The target was signal peptidase I from Pseudomonadota.

Target sequence: MKSLKAWLAFVLMMVALRSAIADYNVVPSGSMMPTVLAGDRILVDKMAFDLRLPLTHIRLARLGEPQRGDIVTVDSRQAGELLLKRVVGLPGDVIALRDNVLTINGAAARYDPVAVAPASGDGVDDARYSDERLDGMSHLVRLAHANPGLRSSYGPVVVPPEHYLMLGDNRDDSADSRYYGFFARDELMGRTRRIAFSLDSEHGYLPRLERTGKRLDQGWQTP

Starting minibinder sequence: SQKEIALFLIGIAKMFAFYYLIAIKYGDEEAPYNYLKFRQIVEVARERLSDGEFRKFIEENIENLKFLREMFKDDDLVVSHTDSLIDYLKSY

The predicted pose of the binder on its target:
């Protein structure tokens, strides 16, 4: 009797508290293509950086720090919406882009072209894809073929304390730190390392089964 | 409120203890993460709660672990890890 009542209370507690530790967000845009596609449902680890009291803005403790290369959900005051971007600049970093070539603290990233376009949705596009490698960071970026966007060159800038520079992997089609500036640490709401599942909104919400459970923290699959 | 903070910390610690033990039972790679979160929450509770509230936090979590120990009593590995968590909490 007490054991059953205690078990029921435990289960109810777990259901009520689950949303404080994780979330599933639908990705509405292509700013993180090809890494994350519109229609992906991402697993957000809300305990990655802070412990927050539910239904409030109260931060009880810092639990961890954003790392370079993390894919992060940002509740941006400047944008007035949630953003999904990659941490590129940490506090104290000197960040620059020149014609889409990223430099961190004077070191330029290496770009290894990908001959076969990765799954970037259900269509062939005119972009080129490269594996951007720098300082332990490795991931694909989507770049314009002929004419880099107006924000393909940026900085140099120094990332202030408690702030982060974020970029989308879809470099010429991402409104990120090049537009909004640095994001404060308290705007970083969670980290994503997996896709839960994916629906193709342009083709009747058909499941993209190959994306279910896909790890996002292992870099591009190169030797 | 302080009472809401204490109840939240108690609950989320219970949740991570359970997630840890489930991960141990099924060989889930998330076991170290769940253990880390449990330990972090205990330290937050130590820092944020009054001595009386923290004592209650410890007592409630030990009671939960005894409940979980009975639930998994037929799994020697899980029982061993449950006892280790109880010993950790008793060290406070």
């Amino acid at each position: 009797m007490k054991s059953l009542k205690a078990w029921l209370a435990f289960v109810l507690m777990m259901v009520a508290l689950r949303s404080a530790i994780a979330d599933y967000n639908v990705v509405p845009s292509g700013s993180m293509m090809p890494t994350v596609l519109a229609g992906d449902r991402i697993l957000v680890d809300k305990m990655a950086f802070d412990l927050r009291l539910p239904l409030t803005h109260i931060r009880l403790a810092r639990l961890g720090e954003p790392q370079r290369g993390d894919i992060v959900t940002v509740d941006s005051r400047q944008a007035g919406e949630l953003l999904l971007k990659r941490v590129v600049g940490l506090p104290g970093d000197v960040i620059a882009l020149r014609d889409n070539v990223l430099t961190i603290n004077g070191a330029a990233a290496r770009y290894d072209p990908v001959a076969v376009a990765p799954a970037s949705g259900d269509g062939v596009d005119d972009a080129r894809y490269s594996d951007e490698r720098l300082d332990g960071m490795s991931h694909l970026v989507r770049l314009a073929h002929a004419n880099p966007g107006l924000r393909s060159s940026y900085g140099p800038v120094v990332v202030p304390p408690e702030h982060y520079l974020m970029l989308g992997d879809n470099r010429d089609d991402s409104a990120d730190s090049r537009y909004y500036g640095f994001f404060a640490r308290d705007e970083l709401m969670g980290r994503t390392r997996r896709i839960a599942f994916s629906l193709d909104s342009e083709h009747g919400y058909l499941p993209r089964l190959e994306r279910t459970g896909k790890r996002l923290d292992q870099g591009w699959q190169t030797p | 409120s302080q009472k809401e903070i204490a109840l939240f910390l108690i609950g989320i610690a219970k949740m991570f203890a359970f997630y840890y033990l489930i991960a141990i039972k099924y060989g889930d790679e998330e076991a170290p993460y769940n253990y880390l979160k449990f330990r972090q929450i205990v330290e937050v509770a130590r820092e944020r709660l009054s001595d009386g509230e923290f004592r209650k936090f410890i007592e409630e979590n030990i009671e939960n672990l005894k409940f979980l120990r009975e639930m998994f009593k037929d799994d020697d590995l899980v029982v061993s890890h449950t006892d280790s968590l109880i010993d950790y909490l008793k060290s406070y």

All structures and binding outcomes described here were computed, and none was measured.

In round 1, the substitution F8S in the binder's first helix made a design far inferior by the score to the starting sequence, which remained the parent. The phenylalanine ring had rested among target L17, A20, L51, L53, P54 and L60. With serine, the complex could no longer be modelled reliably. A small polar side chain probably left too much of this hydrophobic patch uncovered.

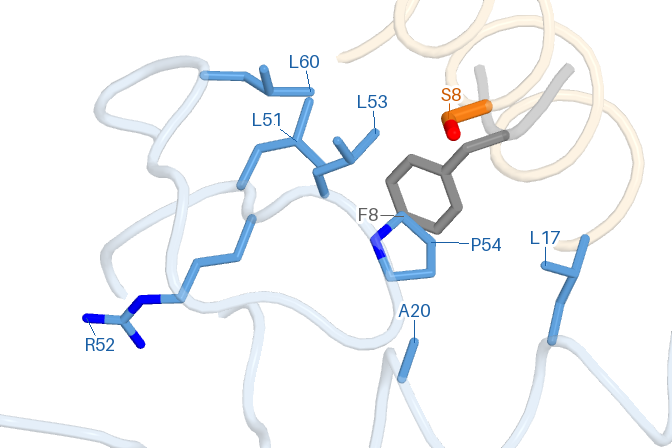
F8S is shown with the old side chain in gray, the new one in orange, and target L17, A20, L51, R52, L53, P54 and L60 in blue. In every panel, a dashed line is a polar contact in that particular model; the description keeps to bonds found in a majority of the models.

Round 2 introduced F16M, farther along helix 1, and the result was superior by the score. Methionine lay against target I21 and M47, just as phenylalanine had. Elsewhere, binder F8 gained a contact with target R52, while binder Y19 lost one with target M14. A flexible chain may have fitted this nonpolar surface more easily than a rigid ring, although the contacts did not establish the cause. This design became the parent.

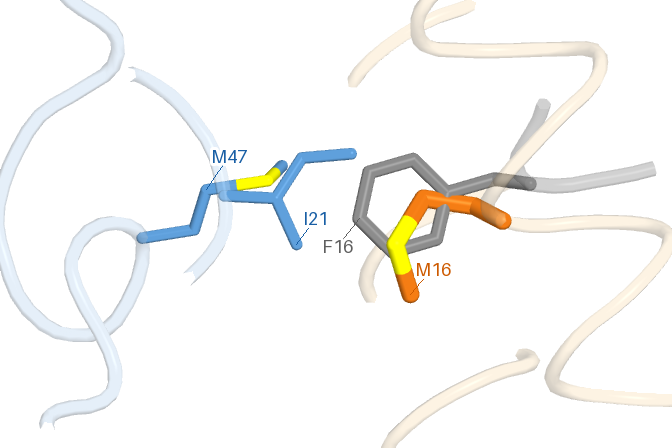
F16M is shown beside target I21 and M47.

I12L, in round 3, proved inferior by the score and was dropped. The helix 1 isoleucine had touched target L17, I21 and M47, whereas leucine traded L17 for L51. Three other contacts disappeared: binder F8 with target R52, binder M16 with target M47, and the packing of binder Y33 against target D45. The two isomers are alike in size and hydrophobicity, so the position of the branch probably mattered, unsettling the neighbouring side chains.

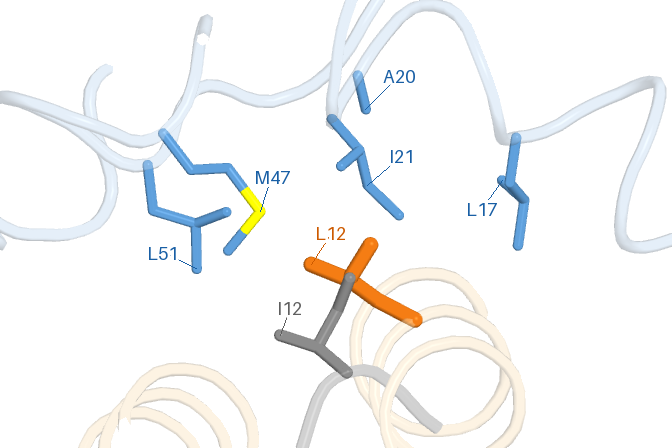
I12L is shown among target L17, A20, I21, M47 and L51.

Round 4 combined L9Y in helix 1 with R48V in helix 2. By the score the pair was far inferior, and the parent was kept. Binder L9 had only grazed target L51 and L60, while binder R48 had lain against that same L60 and hydrogen-bonded to its backbone. The variant had no dependable predicted binding mode. Valine cannot make a side-chain hydrogen bond, and tyrosine may have crowded the leucines, but the two effects could not be separated.

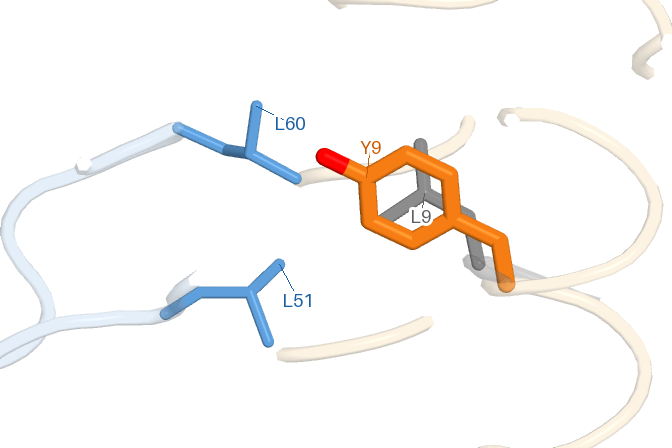
L9Y is shown near target L51 and L60.

In round 5, I41L left the design about level with the parent by the score. Leucine preserved this helix 2 position's contact with target M47 and also reached target L51. Either aliphatic side chain seemed to suit the site, and the extra contact brought no clear predicted benefit. The parent kept I41.

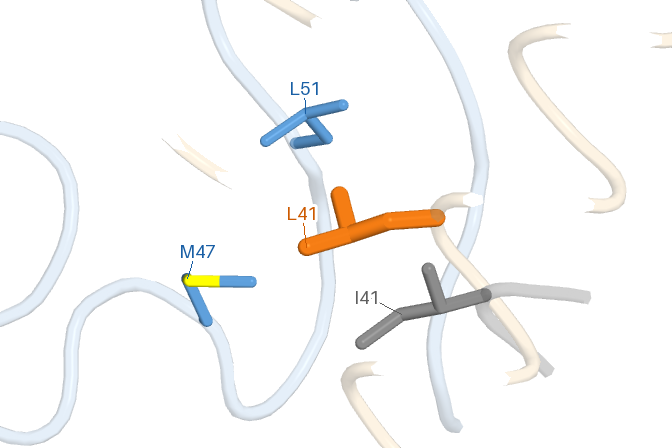
I41L is shown with target M47 and L51.

Round 6 tested Y19F in helix 1, which was also roughly equivalent by the score and was not retained. Tyrosine had touched target I21, and phenylalanine touched both I21 and target M14. Since the substitution removed only a hydroxyl group, that group appeared to contribute little.

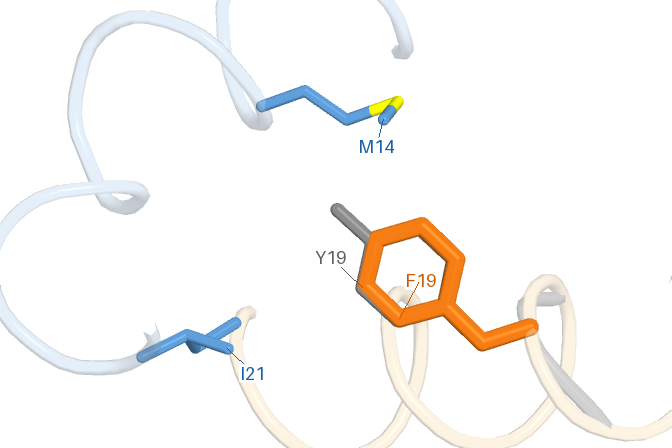
Y19F is shown near target M14 and I21, with the old binder superimposed on the new pose.

K90R, in round 7, made no appreciable difference by the score. Neither lysine nor arginine at this helix 4 position maintained contact with the target. An exchange that conserved the charge away from the interface presumably had little to act on, and the parent stayed as it was.

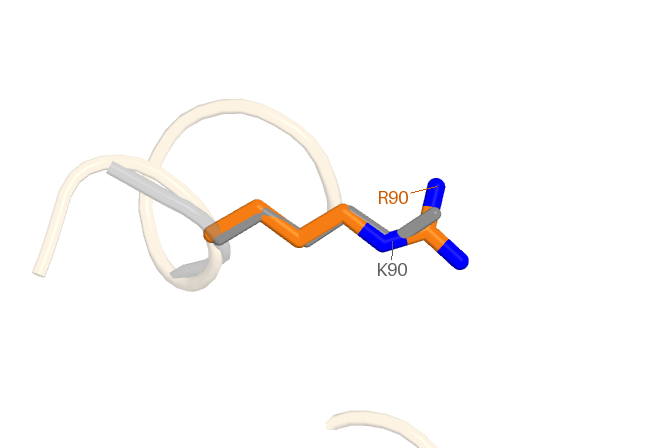
K90R is shown with the old binder superimposed on the new pose and no target residue near enough to draw.

Round 8 brought F8K, I12R and E29W together, giving a variant that was far inferior by the score and was discarded. In the parent, binder F8 and I12 covered hydrophobic target residues including L17, I21, M47, L51 and L53, while E29, in a binder loop, formed salt bridges with target R194 and R215. The variant could not be placed on the target with confidence. It put charges at two nonpolar contacts and removed a charge from an ionic one, and any of these mismatches could have been responsible.

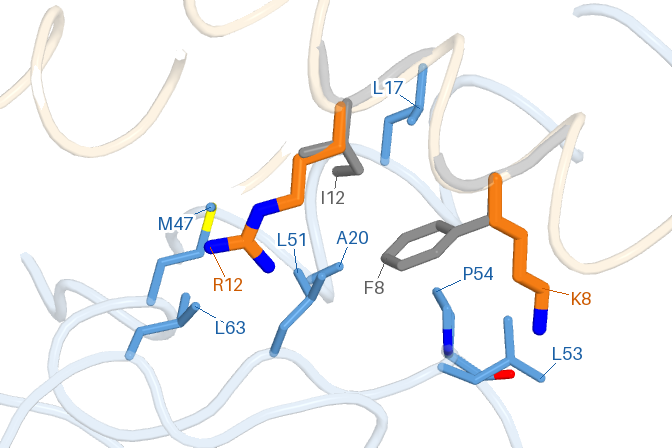
F8K and I12R are overlaid on the parent's pose near target L17, A20, M47, L51, L53, P54 and L63.

The substitutions of round 9 were E29D, R48Y and D76E, which together were about even with the parent by the score. The shorter aspartate at binder position 29 kept the salt bridge to target R215 but not the one to R194. Tyrosine at position 48 reproduced arginine's packing and backbone hydrogen bond with target L60, and position 76 in helix 4 had no lasting contact in either form. Binder I41 also picked up target L51. Most of the interface chemistry survived, which may explain the tolerance, though small opposing effects could have cancelled. None of the three was carried forward.

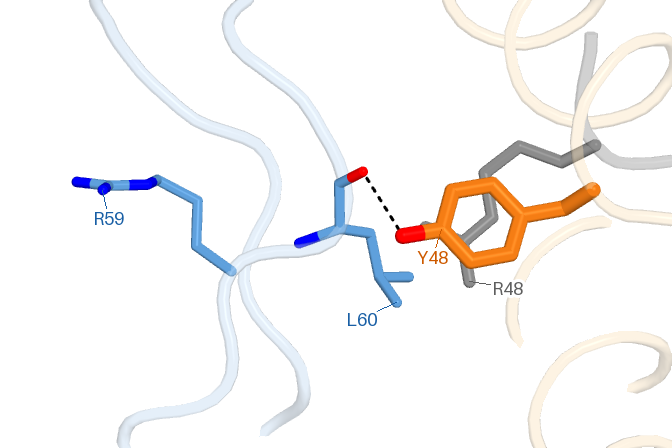
R48Y is shown beside target R59 and L60.

In round 10, Y33W and K37W, both in helix 2, yielded a design far inferior by the score. Binder Y33 had hydrogen-bonded to target D45, and binder K37 to the backbone of target M47, each also resting against its partner. With the two tryptophans, no trustworthy model of the complex emerged. The bulky indoles probably could not reproduce those hydrogen bonds in the available space, although neither was tested alone. The parent was retained.

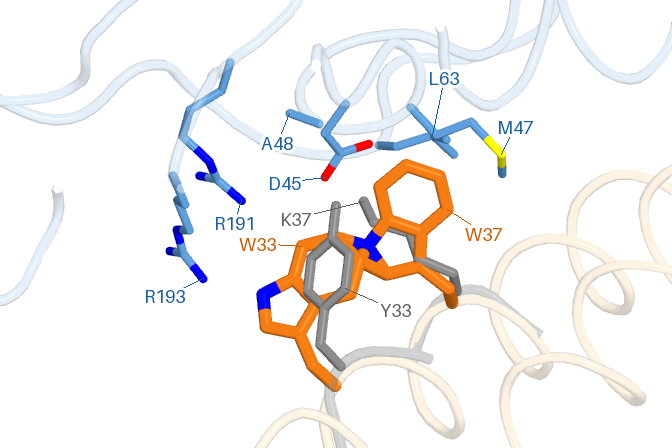
Y33W and K37W are overlaid on the parent's pose near target D45, M47, A48, L63, R191 and R193.

Round 11 combined I12V, M16F and K73S; the variant was inferior by the score and was set aside. Valine at position 12 lost target I21 and only brushed L17 and M47. Phenylalanine at 16 still met target I21 and M47, and loop position 73 had no stable contact before or after. Binder F8 lost target A20 and R52, binder Y19 shifted from target I21 to R18, and binder I41 gained target L51. Reversing the favorable substitution of round 2 plausibly contributed, but the share due to valine was unresolved.

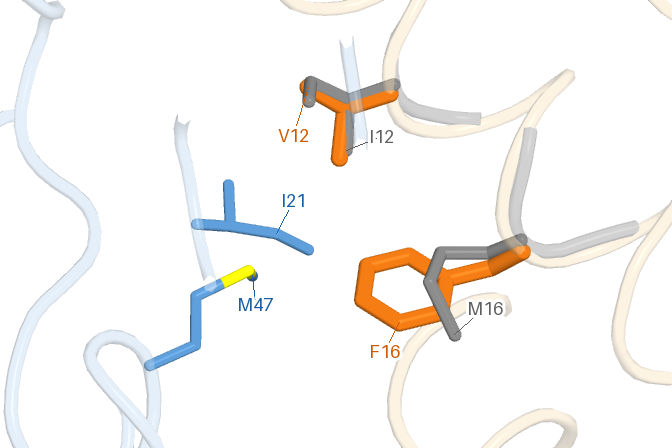
I12V and M16F are shown near target I21 and M47, with the old binder superimposed on the new pose.

K37L and I41V, paired in round 12, were far inferior by the score, and neither was kept. Both original helix 2 residues had leaned on target M47, with the lysine also donating a hydrogen bond to its backbone. The variant's position on the target was too uncertain to assign contacts. Leucine's side chain has no such donor and valine has less reach than isoleucine, so the pair may have removed both polar and nonpolar support from one spot.

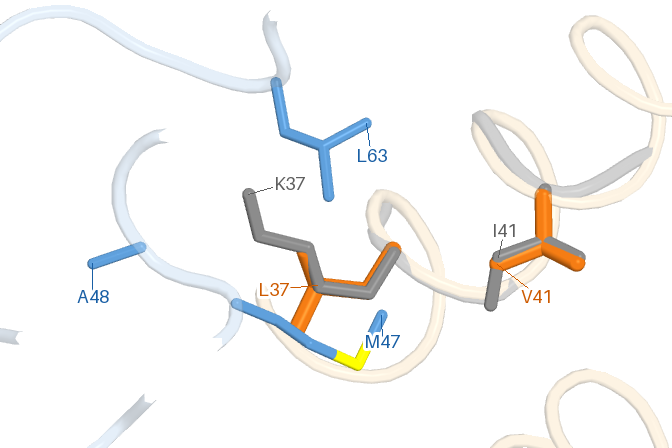
K37L and I41V are overlaid on the parent's pose near target M47, A48 and L63.

Round 13 tried L9F with R48Y, and the score placed the variant as inferior, leaving the parent unchanged. Phenylalanine at 9 settled against target L51 and L60, which leucine had scarcely reached. Tyrosine at 48 still touched target L60, but this time without the backbone hydrogen bond. Binder I5 lost target L60, and binder F8 lost target R52. Because R48Y had been tolerated with other partners in round 9, crowding by the ring at position 9, alone or together with the tyrosine, was a reasonable inference.

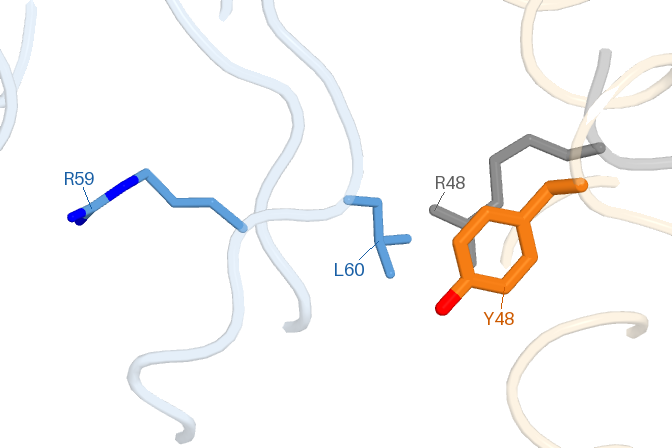
R48Y is shown with target R59 and L60.

In round 14, I12V and Y19D together were superior by the score and formed the new parent. Valine kept only target M47 of isoleucine's partners. At position 19, a nonpolar contact with target I21 gave way to a salt bridge with target R18. Binder I5 gained target L53, binder I41 gained target L51, binder F8 exchanged target A20 for I21, and binder Y33 stopped packing against target D45. Pairing an acid with an arginine on an otherwise largely hydrophobic target helix was an attractive explanation, but Y19D was never tested by itself.

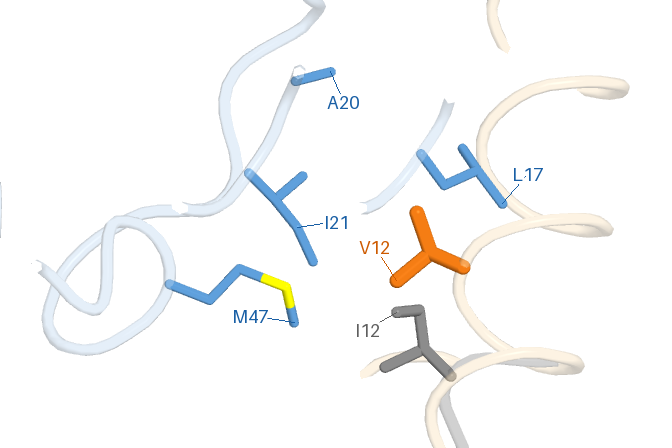
I12V is shown among target L17, A20, I21 and M47.

Round 15 added E4A, M15V and E60S, producing a design superior by the score, and all three were carried forward. In helix 1, valine at 15 kept methionine's contacts with target M14 and I21 and touched target L17 in place of R18. Position 4 only skimmed target L53 in either form, and position 60 in helix 3 made no persistent contact. Binder V12 gained target I21 as binder F8 lost it, and binder Y33 again rested against target D45. The compact valine may have let helix 1 seat better, though the removal of two negative charges could also have mattered.

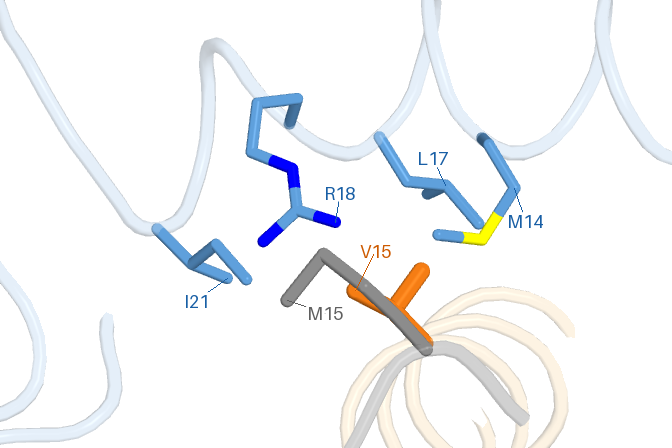
M15V is shown among target M14, L17, R18 and I21.

With D19E and K37L in round 16, the design was far inferior by the score to its parent, which was retained. Glutamate at 19 carried the same charge as aspartate, yet it lost the salt bridge to target R18 and found no other steady partner. Leucine at 37 still touched target M47 but could not hydrogen-bond to its backbone. Binder V15, I41 and F67 also lost target L17, L51 and F10, respectively. The loss of two polar links probably explained the result. Both variants containing K37L had fared very poorly, although each carried a second substitution.

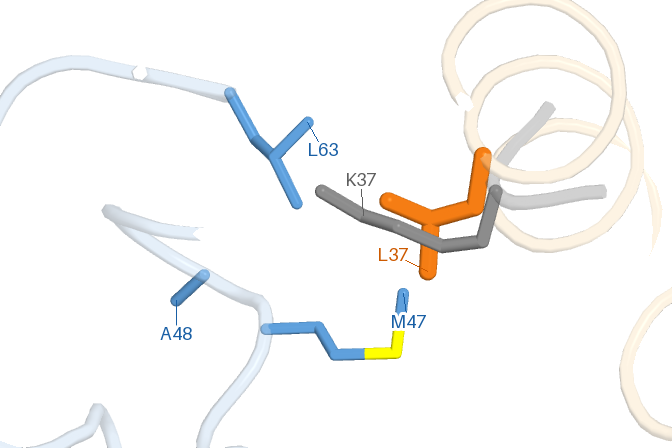
K37L is shown beside target M47, A48 and L63.

Round 17 paired F8L with E30V, a combination that was inferior by the score and was not adopted. Binder F8 had spanned target L17, A20, L51, R52, L53, P54 and L60, of which leucine reached only L53 and P54. In helix 2, valine at 30 gave up glutamate's salt bridge to target R193. Either loss might have accounted for the decline, but the contacts suggested that a smaller hydrophobic residue could not cover the same surface as the ring.

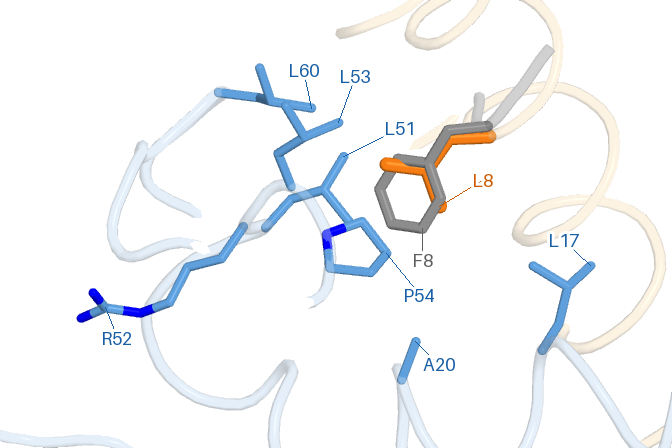
F8L is shown among target L17, A20, L51, R52, L53, P54 and L60.

The best design overall came from round 15 and carried E4A, I12V, M15V, F16M, Y19D and E60S. It was far superior to the starting design by the score, and its interface was predicted with confidence.

Final sequence: SQKAIALFLIGVAKVMAFDYLIAIKYGDEEAPYNYLKFRQIVEVARERLSDGEFRKFIESNIENLKFLREMFKDDDLVVSHTDSLIDYLKSY

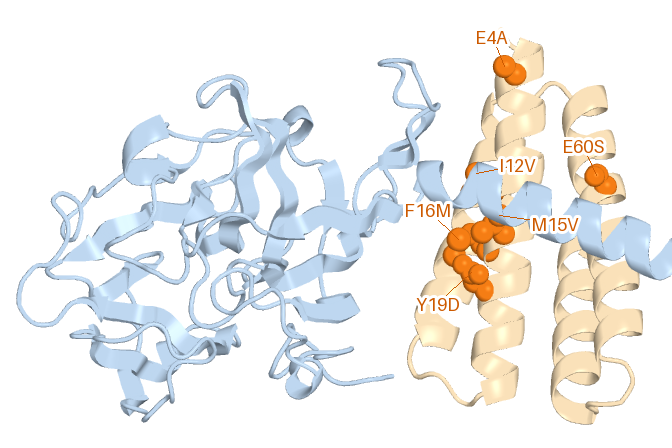
The whole final complex is shown with the target in pale blue, the binder in pale orange, and the side chains that differ from the start as orange spheres.

Against this target, the predictions favored a hydrophobic face on binder helix 1, anchored by phenylalanine at position 8 in the patch around target L51, L53, P54 and L60. Toward target M14, L17, I21 and M47, the best design used compact or flexible nonpolar residues: binder V12, V15 and M16. Of these, only methionine's advantage was isolated. Binder F18, F67, L68 and M71 extended the nonpolar surface toward target W7 and F10, but were never varied.

Around that face, the predictions favored well-matched polar groups. Acidic binder residues D19, E29 and E30 met target R18, the R194 and R215 pair, and R193, respectively. In helix 2, binder Y33 hydrogen-bonded to target D45, while binder K37, Q40 and R48 bonded to the backbone of target M47, L63 and L60. Binder position 41 accepted either isoleucine or leucine.

The predictions disfavored serine at binder position 8 and leucine at 12. Judging only from combined substitutions, they also argued against leucine at 8, positive charges at 8 and 12, aromatic rings at 9, tryptophans at 33 and 37, and giving up the hydrogen bond of K37 or the pairing of the binder's acids with the target's arginines.